# Nanobody mutations against an AraC-like ligand binding domain protein

A glutamate juts from a helix of the target, an AraC-like ligand binding domain protein from Lactobacillus, placing a negative charge among isoleucine and phenylalanine side chains. The binder is a nanobody modelled against this surface and the neighbouring loops.

Target sequence: MLVDYPAGKRRQGGQADDYLITAISFLEDNFTDPACTISELCQQLGLSRSYIYNLFRNKTERSPQQFLTQLRMDQAKELLASSDLTVQAIAHSVGYNDSFTFSKAFKRYQGLSPKSWRQIKNDGN

Starting nanobody: EVQLVESGGGLVQPGGSLRLSCAASGFTFKPQSYIGWVRRAPGKGEELVARIYLLNGDTSYADSVKGRFTISADISKNTAYLQMNSLRVEDTAVYYCAKLILILSSGEYFAAYWGQGTLVTVSS

Predicted complex (target, then binder):
């Protein structure tokens, strides 16, 4: 079921929608860089952390951190399933400085460690 | 300036086929992008007829078009497509291409960018 689409025109949802679109584009363009953080997003847009949080929650029902994490973890899941790259290499390629932090975040996100998740995908062909 | 430009609409008889194209400019399709086709029939609301997740090619279709419409995209050309086969009079609508953002709790999508649309008329 779709949330309201304006017919034939760019939606004019006001300044808040423009900020959300800009914020999402920033994350989509930069999530593989470990320097891409919610603090950096707020700094780049000149907006407070609370404003950015509410912006994402109201439209996407996710915090900005949850949104960033989803970008990184979706890419990681694809790499785990489609390649022989090490967990360390995958962590670095999706914006984590170290594999331990990545593995904890992945397990929280997916419910399984990266290694366990890869094993299940390989066994379930 | 961000733009999505739809093309390929026209007049076609029932049972015919059309292929719609959507060229993006001012932004680049990314693997994490959701792209969709929305239609609005005269006097009716919007219907998301097809959606693709570019990272893994996962697709979803409205029941009204399953088996007849196919969504695809080419990231290298920054373009999405809708192949429409076995067209029916009730498929008559303006078709819009949209960059979508998933709303987790409902599984619905918010359209972040959309075009001006291309008219598809299916009539004898």
């Amino acid at each position: 079921m779709l949330v309201d689409y304006p017919a034939g025109k760019r939606r004019q949802g006001g300044q808040a929608d423009d900020y959300l679109i800009t914020a999402i584009s920033f994350l989509e363009d930069n999530f593989t860089d470990p320097a891409c953080t919610i603090s950096e997003l707020c700094q780049q847009l000149g907006l407070s952390r609370s404003y950015i949080y509410n912006l994402f929650r109201n439209k996407t029902e996710r915090s900005p951190q949850q949104f960033l994490t989803q970008l990184r973890m979706d890419q990681a899941k694809e790499l785990l399933a489609s390649s022989d790259l090490t967990v360390q290499a995958i962590a670095h390629s999706v914006g984590y400085n170290d594999s331990f932090t990545f593995s904890k975040a992945f397990k929280r996100y997916q419910g399984l460690s990266p290694k366990s998740w890869r094993q299940i995908k390989n066994d379930g062909n | 300036e961000v733009q999505l430009v739809e093309s390929g609409g026209g007049l076609v008889q029932p049972g015919g086929s059309l292929r719609l194209s959507c060229a993006a400019s001012g932004f680049t399709f990314k693997p994490q992008s959701y792209i969709g086709w929305v239609r609005r029939a005269p006097g009716k609301g919007e219907e998301l007829v097809a959606r693709i997740y570019l990272l893994n090619g996962d697709t979803s279709y409205a029941d009204s078009v399953k088996g007849r419409f196919t969504i695809s995209a080419d990231i290298s050309k920054n373009t999405a497509y809708l192949q429409m086969n076995s067209l029916r009079v009730e498929d008559t609508a303006v078709y819009y291409c949209a960059k979508l953002i998933l709303i987790l709790s409902s599984g619905e999508y918010f359209a972040a960018y959309w075009g001006q649309g291309t008219l598809v008329t299916v009539s004898s």

Every structure and outcome here comes from a computed prediction of the interface, and nothing has been measured in a lab. Residues are numbered sequentially along each chain, without an antibody numbering scheme. Each mutant is made from, and compared with, the best design so far, called the incumbent.

## I101V and L102R

What happens when CDR3 takes I101V and L102R together? The mutant is predicted to bind more weakly, and the start remains the incumbent. There, Ile101 rests against the target's Ile24, and the backbone of Leu102 hydrogen-bonds to the target's Arg62. The mutant has no reliable pose, and this pair alone cannot show which mutation is responsible.

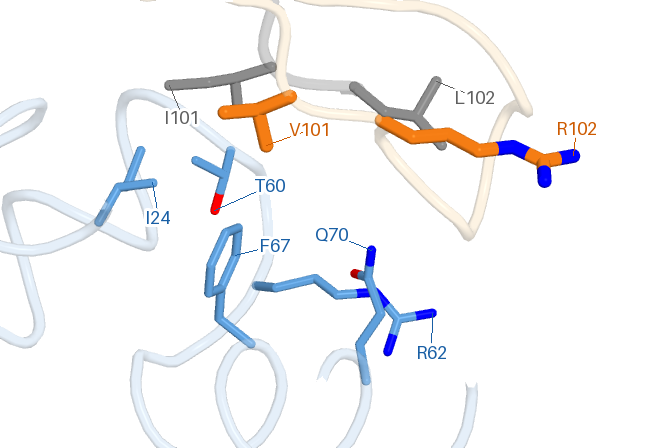
I101V and L102R near target Ile24, Thr60, Arg62, Phe67 and Gln70, with old side chains gray, new ones orange and target residues blue. The close-ups each come from a single predicted structure, whose polar contacts are dashed; some don't hold up in repeat predictions, and the text doesn't count them.

## L102R

How does L102R fare alone? It is predicted to be severely deleterious and is dropped. The nanobody can no longer be placed with confidence. Since the backbone here normally bonds to the target's Arg62, a plausible inference is that a second arginine brings unwelcome bulk and positive charge.

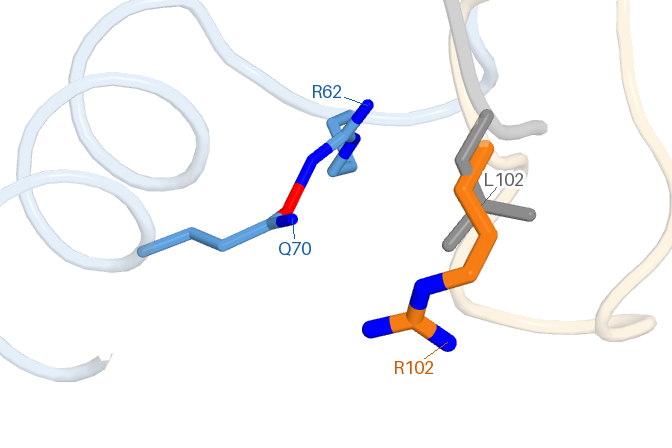
L102R beside target Arg62 and Gln70.

## Q32S and Y109F

What about Q32S in CDR1 with Y109F in CDR3? This mutant is predicted to bind worse, so neither mutation is kept. Gln32 lies against the target's Phe31 and Leu71 and hydrogen-bonds to its Gln75, while binder Tyr109 only grazes the target's Met1, Leu2 and Val3. Serine may be too short to replace glutamine, but no trustworthy pose emerges and the two effects cannot be separated.

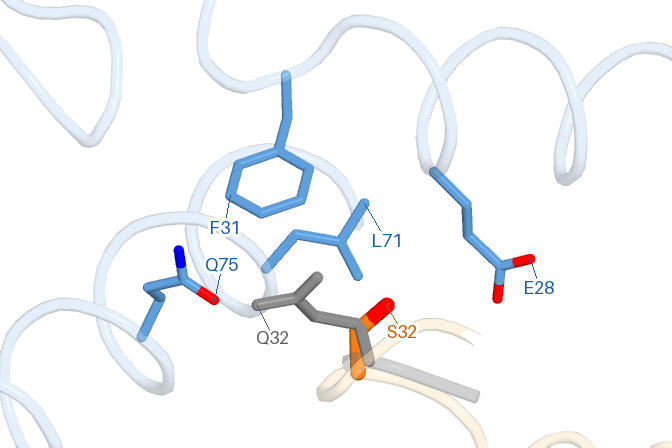
Q32S among target Glu28, Phe31, Leu71 and Gln75.

## P31L

Does P31L in CDR1 change anything? It is predicted to be neutral, and the incumbent stays. Proline just brushes the target's Gln75, and leucine finds no lasting partner, suggesting that this side chain contributes little. A hydrogen bond from the backbone of binder Val2 to target Arg10 disappears without evident cost.

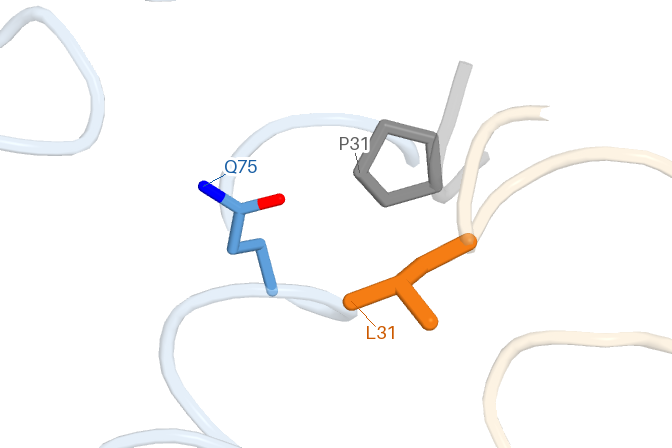
P31L next to target Gln75.

## Y53N

What does Y53N do in CDR2? The mutation is predicted to be harmful and is set aside. Tyr53 hydrogen-bonds to Asp74 on a target helix. Asparagine can also donate hydrogen bonds but probably lacks the reach, although the mutant gives no dependable pose in which to check.

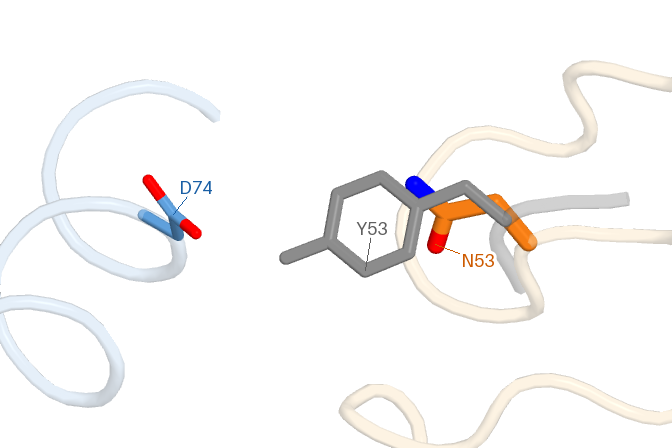
Y53N with target Asp74.

## I101V and S105G

How does CDR3 respond to I101V with S105G? The mutant is predicted to bind more tightly and becomes the incumbent. Valine, one carbon smaller than isoleucine, preserves the contact with the target's Ile24. Ser105 touches and hydrogen-bonds to the target's Glu61, whereas glycine bonds to it through the backbone. That arrangement may suit the loop, but this comparison cannot divide the credit.

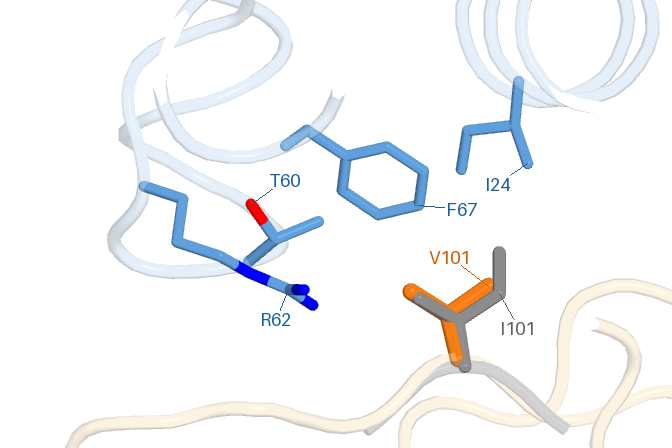
I101V among target Ile24, Thr60, Arg62 and Phe67.

## L102R alongside Val101 and Gly105

What is the effect of L102R in this new background? The mutant is predicted to bind far worse, so leucine stays. The incumbent bonds to the target's Arg62 through the Leu102 backbone, while the mutant again lacks a credible pose. The repetition suggests a local mismatch that the nearby mutations do not relieve.

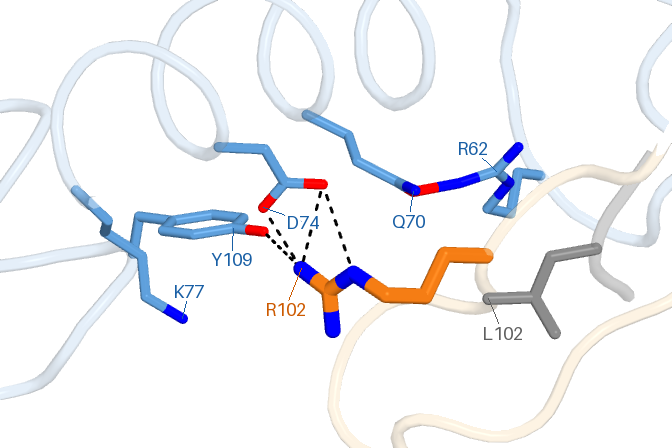
L102R with the target's Arg62, Gln70, Asp74, Lys77 and Tyr109.

## L104I

What comes of L104I, a swap between isomers in CDR3? It is predicted to be deleterious and is not kept. Both side chains lean on the target's Arg62. The mutant even adds packing of binder Phe110 on target Leu20 and a hydrogen bond from binder Tyr113 to target Ser25, so the contacts do not explain the result.

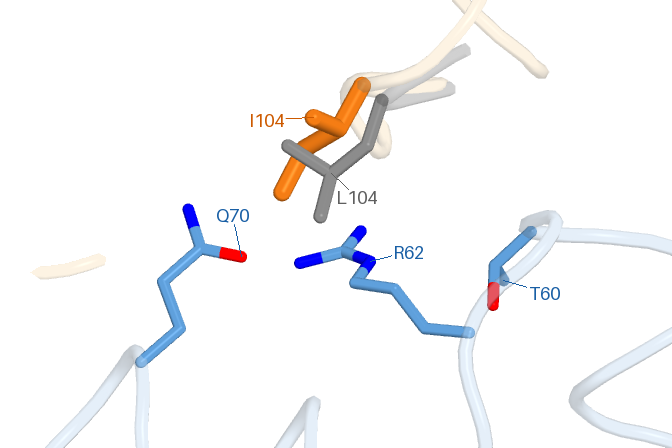
L104I beside target Thr60, Arg62 and Gln70.

## Q32Y

How does an aromatic ring fare in CDR1, as Q32Y? This mutant is predicted to bind far more weakly and is discarded. Glutamine fits against the target's Phe31 and Leu71 and reaches its Gln75, whereas tyrosine leaves the pose unresolved. The rigid ring is probably too bulky for a space that suits a slender, flexible side chain.

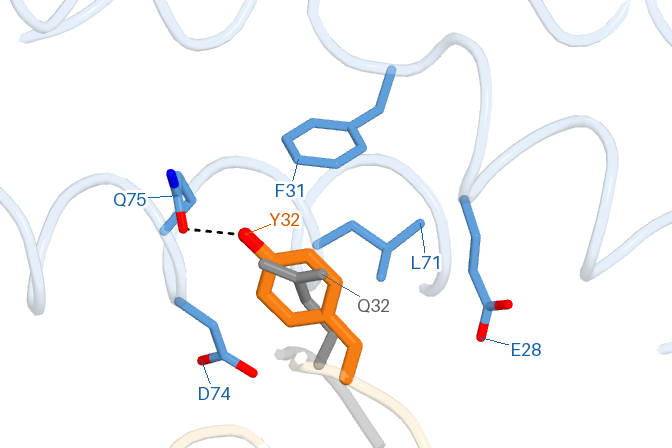
Q32Y among target Glu28, Phe31, Leu71, Asp74 and Gln75.

## G105S

What if G105S restores serine while Val101 stays? The reversal is predicted to be harmful, and glycine is retained. Serine hydrogen-bonds to the target's Glu61 in place of glycine's backbone bond, but the nanobody shifts, parting Val101 from target Ile24 and Ala112 from target Ile21. This isolates position 105: with valine at 101, the predictions prefer glycine to serine.

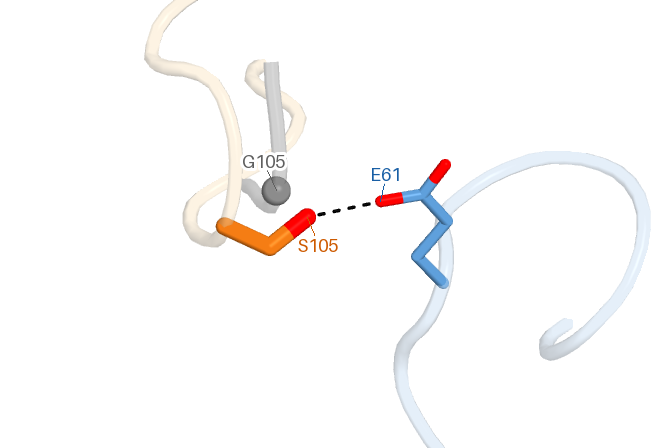
G105S next to target Glu61.

## Y53R and F110M

What follows from Y53R in CDR2 with F110M in CDR3? The mutant is predicted to bind worse, leaving the incumbent in place. Despite its complementary charge, arginine only skims the target's Asp74, to which tyrosine hydrogen-bonds. Phe110 lightly touches target Leu20 and Lys59, whereas methionine settles on target Asp17 and Ile21.

The pose moves, and binder Gln32 loses target Leu71 and Gln75 while binder Leu55 leaves Asp74. New contacts, including binder Leu104 on target Phe67, apparently do not compensate. Neither mutation can be blamed alone.

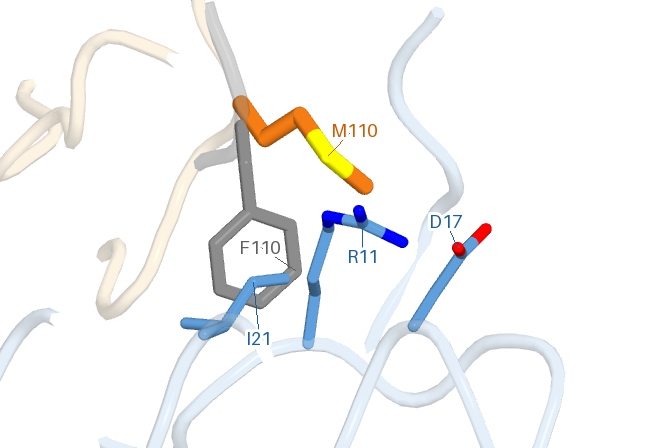
F110M near target Arg11, Asp17 and Ile21, with the old binder laid onto the new pose.

## G105N

How does G105N compare with glycine in CDR3? It is predicted to be beneficial, and this mutant takes over as incumbent. In a shifted pose, asparagine keeps the backbone hydrogen bond to the target's Glu61 and also packs against that residue. Small size therefore seems less important than combining the backbone bond with side-chain contact.

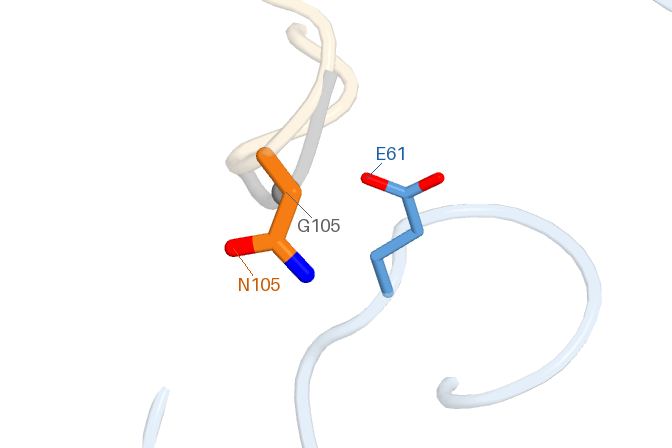
G105N next to target Glu61.

## S33H

What does S33H do in CDR1? The mutant is predicted to bind better and is carried forward. Serine has no stable partner, but the longer histidine hydrogen-bonds to the target's Glu28, the helix glutamate that pairs with binder Lys99.

Binder Gln32 gives up its bond to target Gln75, instead packing on Glu28 and bonding to its backbone, and binder Ile103 gains contact with target Thr60. The benefit plausibly comes from gathering polar groups around Glu28.

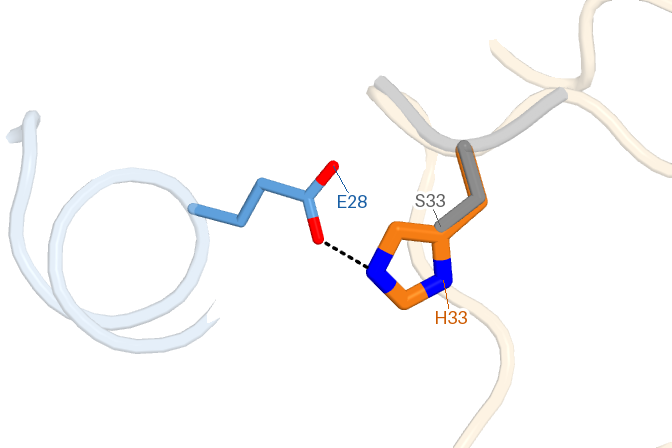
S33H with target Glu28.

## S106R and Y109F

What happens when CDR3 carries both S106R and Y109F? The pair is predicted to be very harmful and is rejected. In the incumbent, the Ser106 backbone bonds to the target's Glu61, and binder Tyr109 pairs backbone to backbone with target Met1 and Val3. Either new side chain might disturb the loop shape behind those bonds, but the mutant's placement is too uncertain to tell.

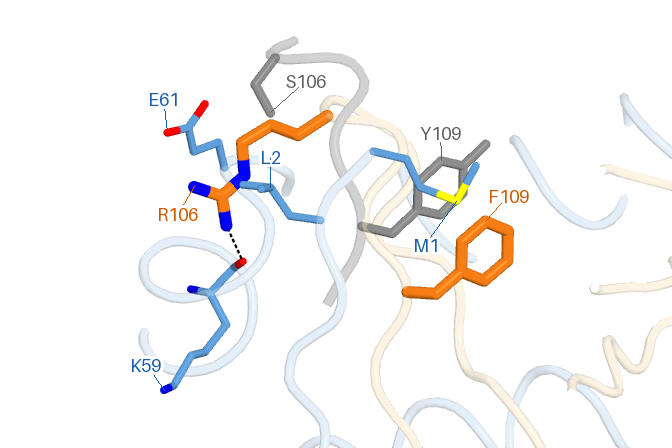
S106R and Y109F near target Met1, Leu2, Lys59 and Glu61.

## A112D

How is a negative charge received in CDR3, as A112D? The mutant is predicted to bind much more weakly, so alanine remains. Its methyl group sits on the target's Ile21, while aspartate hydrogen-bonds to target Ser25 instead. The nanobody moves, breaking the salt bridge from Lys30 to target Asp29, the packing of Gln32 on target Leu71 and the bond from Tyr53 to target Asp74. A carboxylate is costly to bury against a hydrophobic residue, which may drive the displacement.

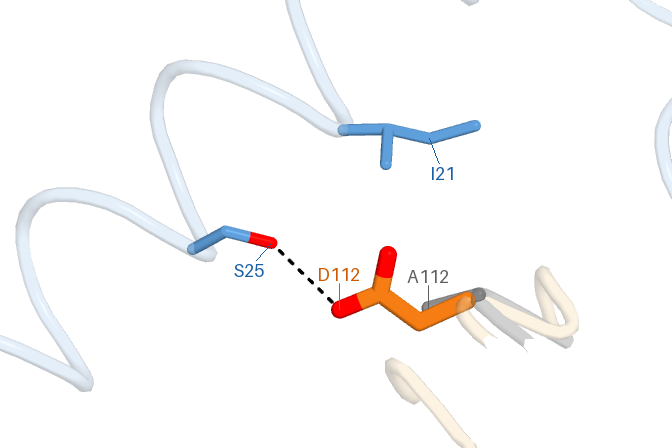
A112D beside target Ile21 and Ser25, with the old binder laid onto the new pose.

## E108Y and Y109S

What do E108Y and Y109S do together in CDR3? They are predicted to be strongly deleterious, and neither is adopted. Glu108 lies against the target's Met1 and binder Tyr109 pairs with the backbone of target Met1 and Val3, but neither replacement holds a steady contact. As the pose changes, Ile103 leaves target Glu61, Leu104 loses its backbone bond to target Thr60 and Tyr113 leaves target Ile21. Holding the target's N-terminus may steady the whole loop, though each mutation's share is unknown.

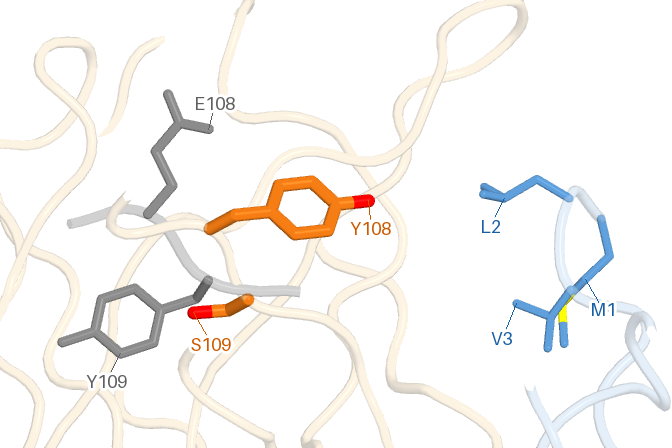
E108Y and Y109S near target Met1, Leu2 and Val3.

## S106A

What results when S106A removes a hydroxyl from CDR3? This mutant is predicted to bind worse, and serine is kept. The backbone bond to the target's Glu61 disappears, and alanine finds no consistent partner. In the altered pose, Leu104 loses its backbone pairing with target Thr60, and binder Glu108 approaches the like-charged Glu61. The hydroxyl may help shape the turn that presents these backbone groups.

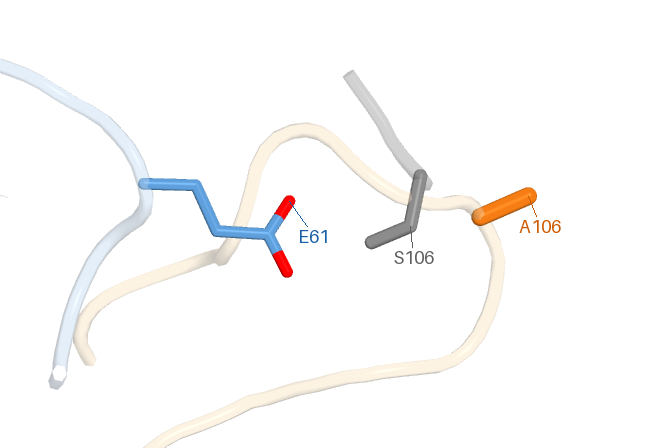
S106A next to target Glu61.

## A111L

What is the effect of a larger side chain in CDR3, as A111L? The mutation is predicted to be harmful, and the incumbent stands. Alanine has only glancing contact with the target's Leu2, as leucine does with its Arg10 and Arg11. The nanobody shifts, however, and Lys30, Tyr53 and Leu102 lose their respective bonds to target Asp29, Asp74 and Arg62. Binder Phe110 gains contact with target Asp17 and Ile21, but the added bulk seems to displace more than it supplies.

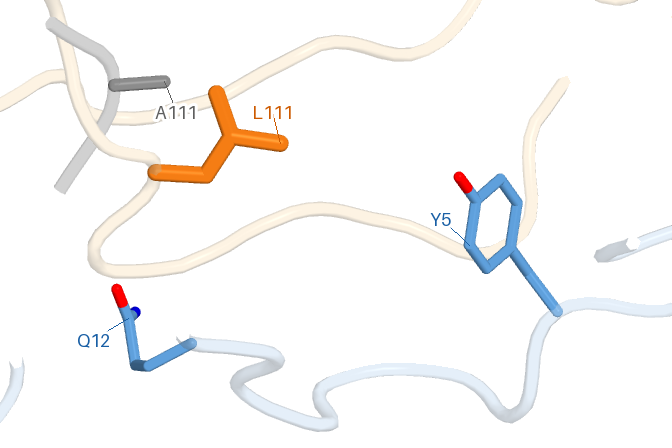
A111L near target Tyr5 and Gln12.

## S33H, I101V and S105N together

The best design overall differs from the start by S33H, I101V and S105N. It is predicted to bind far more tightly than the start, with moderate confidence in its modelled interface.

Final nanobody: EVQLVESGGGLVQPGGSLRLSCAASGFTFKPQHYIGWVRRAPGKGEELVARIYLLNGDTSYADSVKGRFTISADISKNTAYLQMNSLRVEDTAVYYCAKLVLILNSGEYFAAYWGQGTLVTVSS

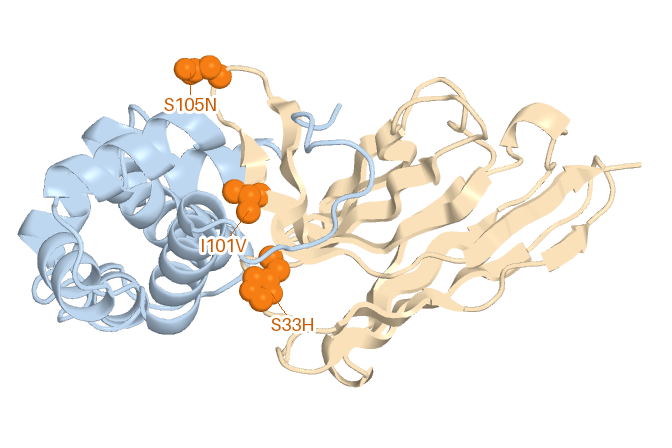
The final complex, with the target pale blue, the binder pale orange and the side chains that differ from the start as orange spheres.

## What this target wants from a binder

Along the target's helices, the predictions favor polar partners long enough to reach the acidic residues: binder His33 and Lys99 for Glu28, Lys30 for Asp29, and Tyr53 for Asp74. The adjoining hydrophobic surface takes modest side chains, with binder Gln32 on Phe31 and Leu71, Val101 on Ile24 and Phe67, and Ala112 on Ile21.

At the target's loops, the predictions favor a CDR3 shaped for backbone hydrogen bonds. Leucines at 102 and 104, asparagine at 105 and serine at 106 engage the target from Thr60 to Arg62, while binder Glu108 and Tyr109 hold its N-terminus. Side-chain identity can matter even where the backbone makes the bond.

The predictions disfavor arginine at binder position 102, tyrosine at 32 and aspartate at 112 most strongly, and also count against asparagine at 53, isoleucine at 104, alanine at 106 and leucine at 111. They favor added contacts that leave the rest of the interface largely intact over those gained by pulling the nanobody away from its existing partners.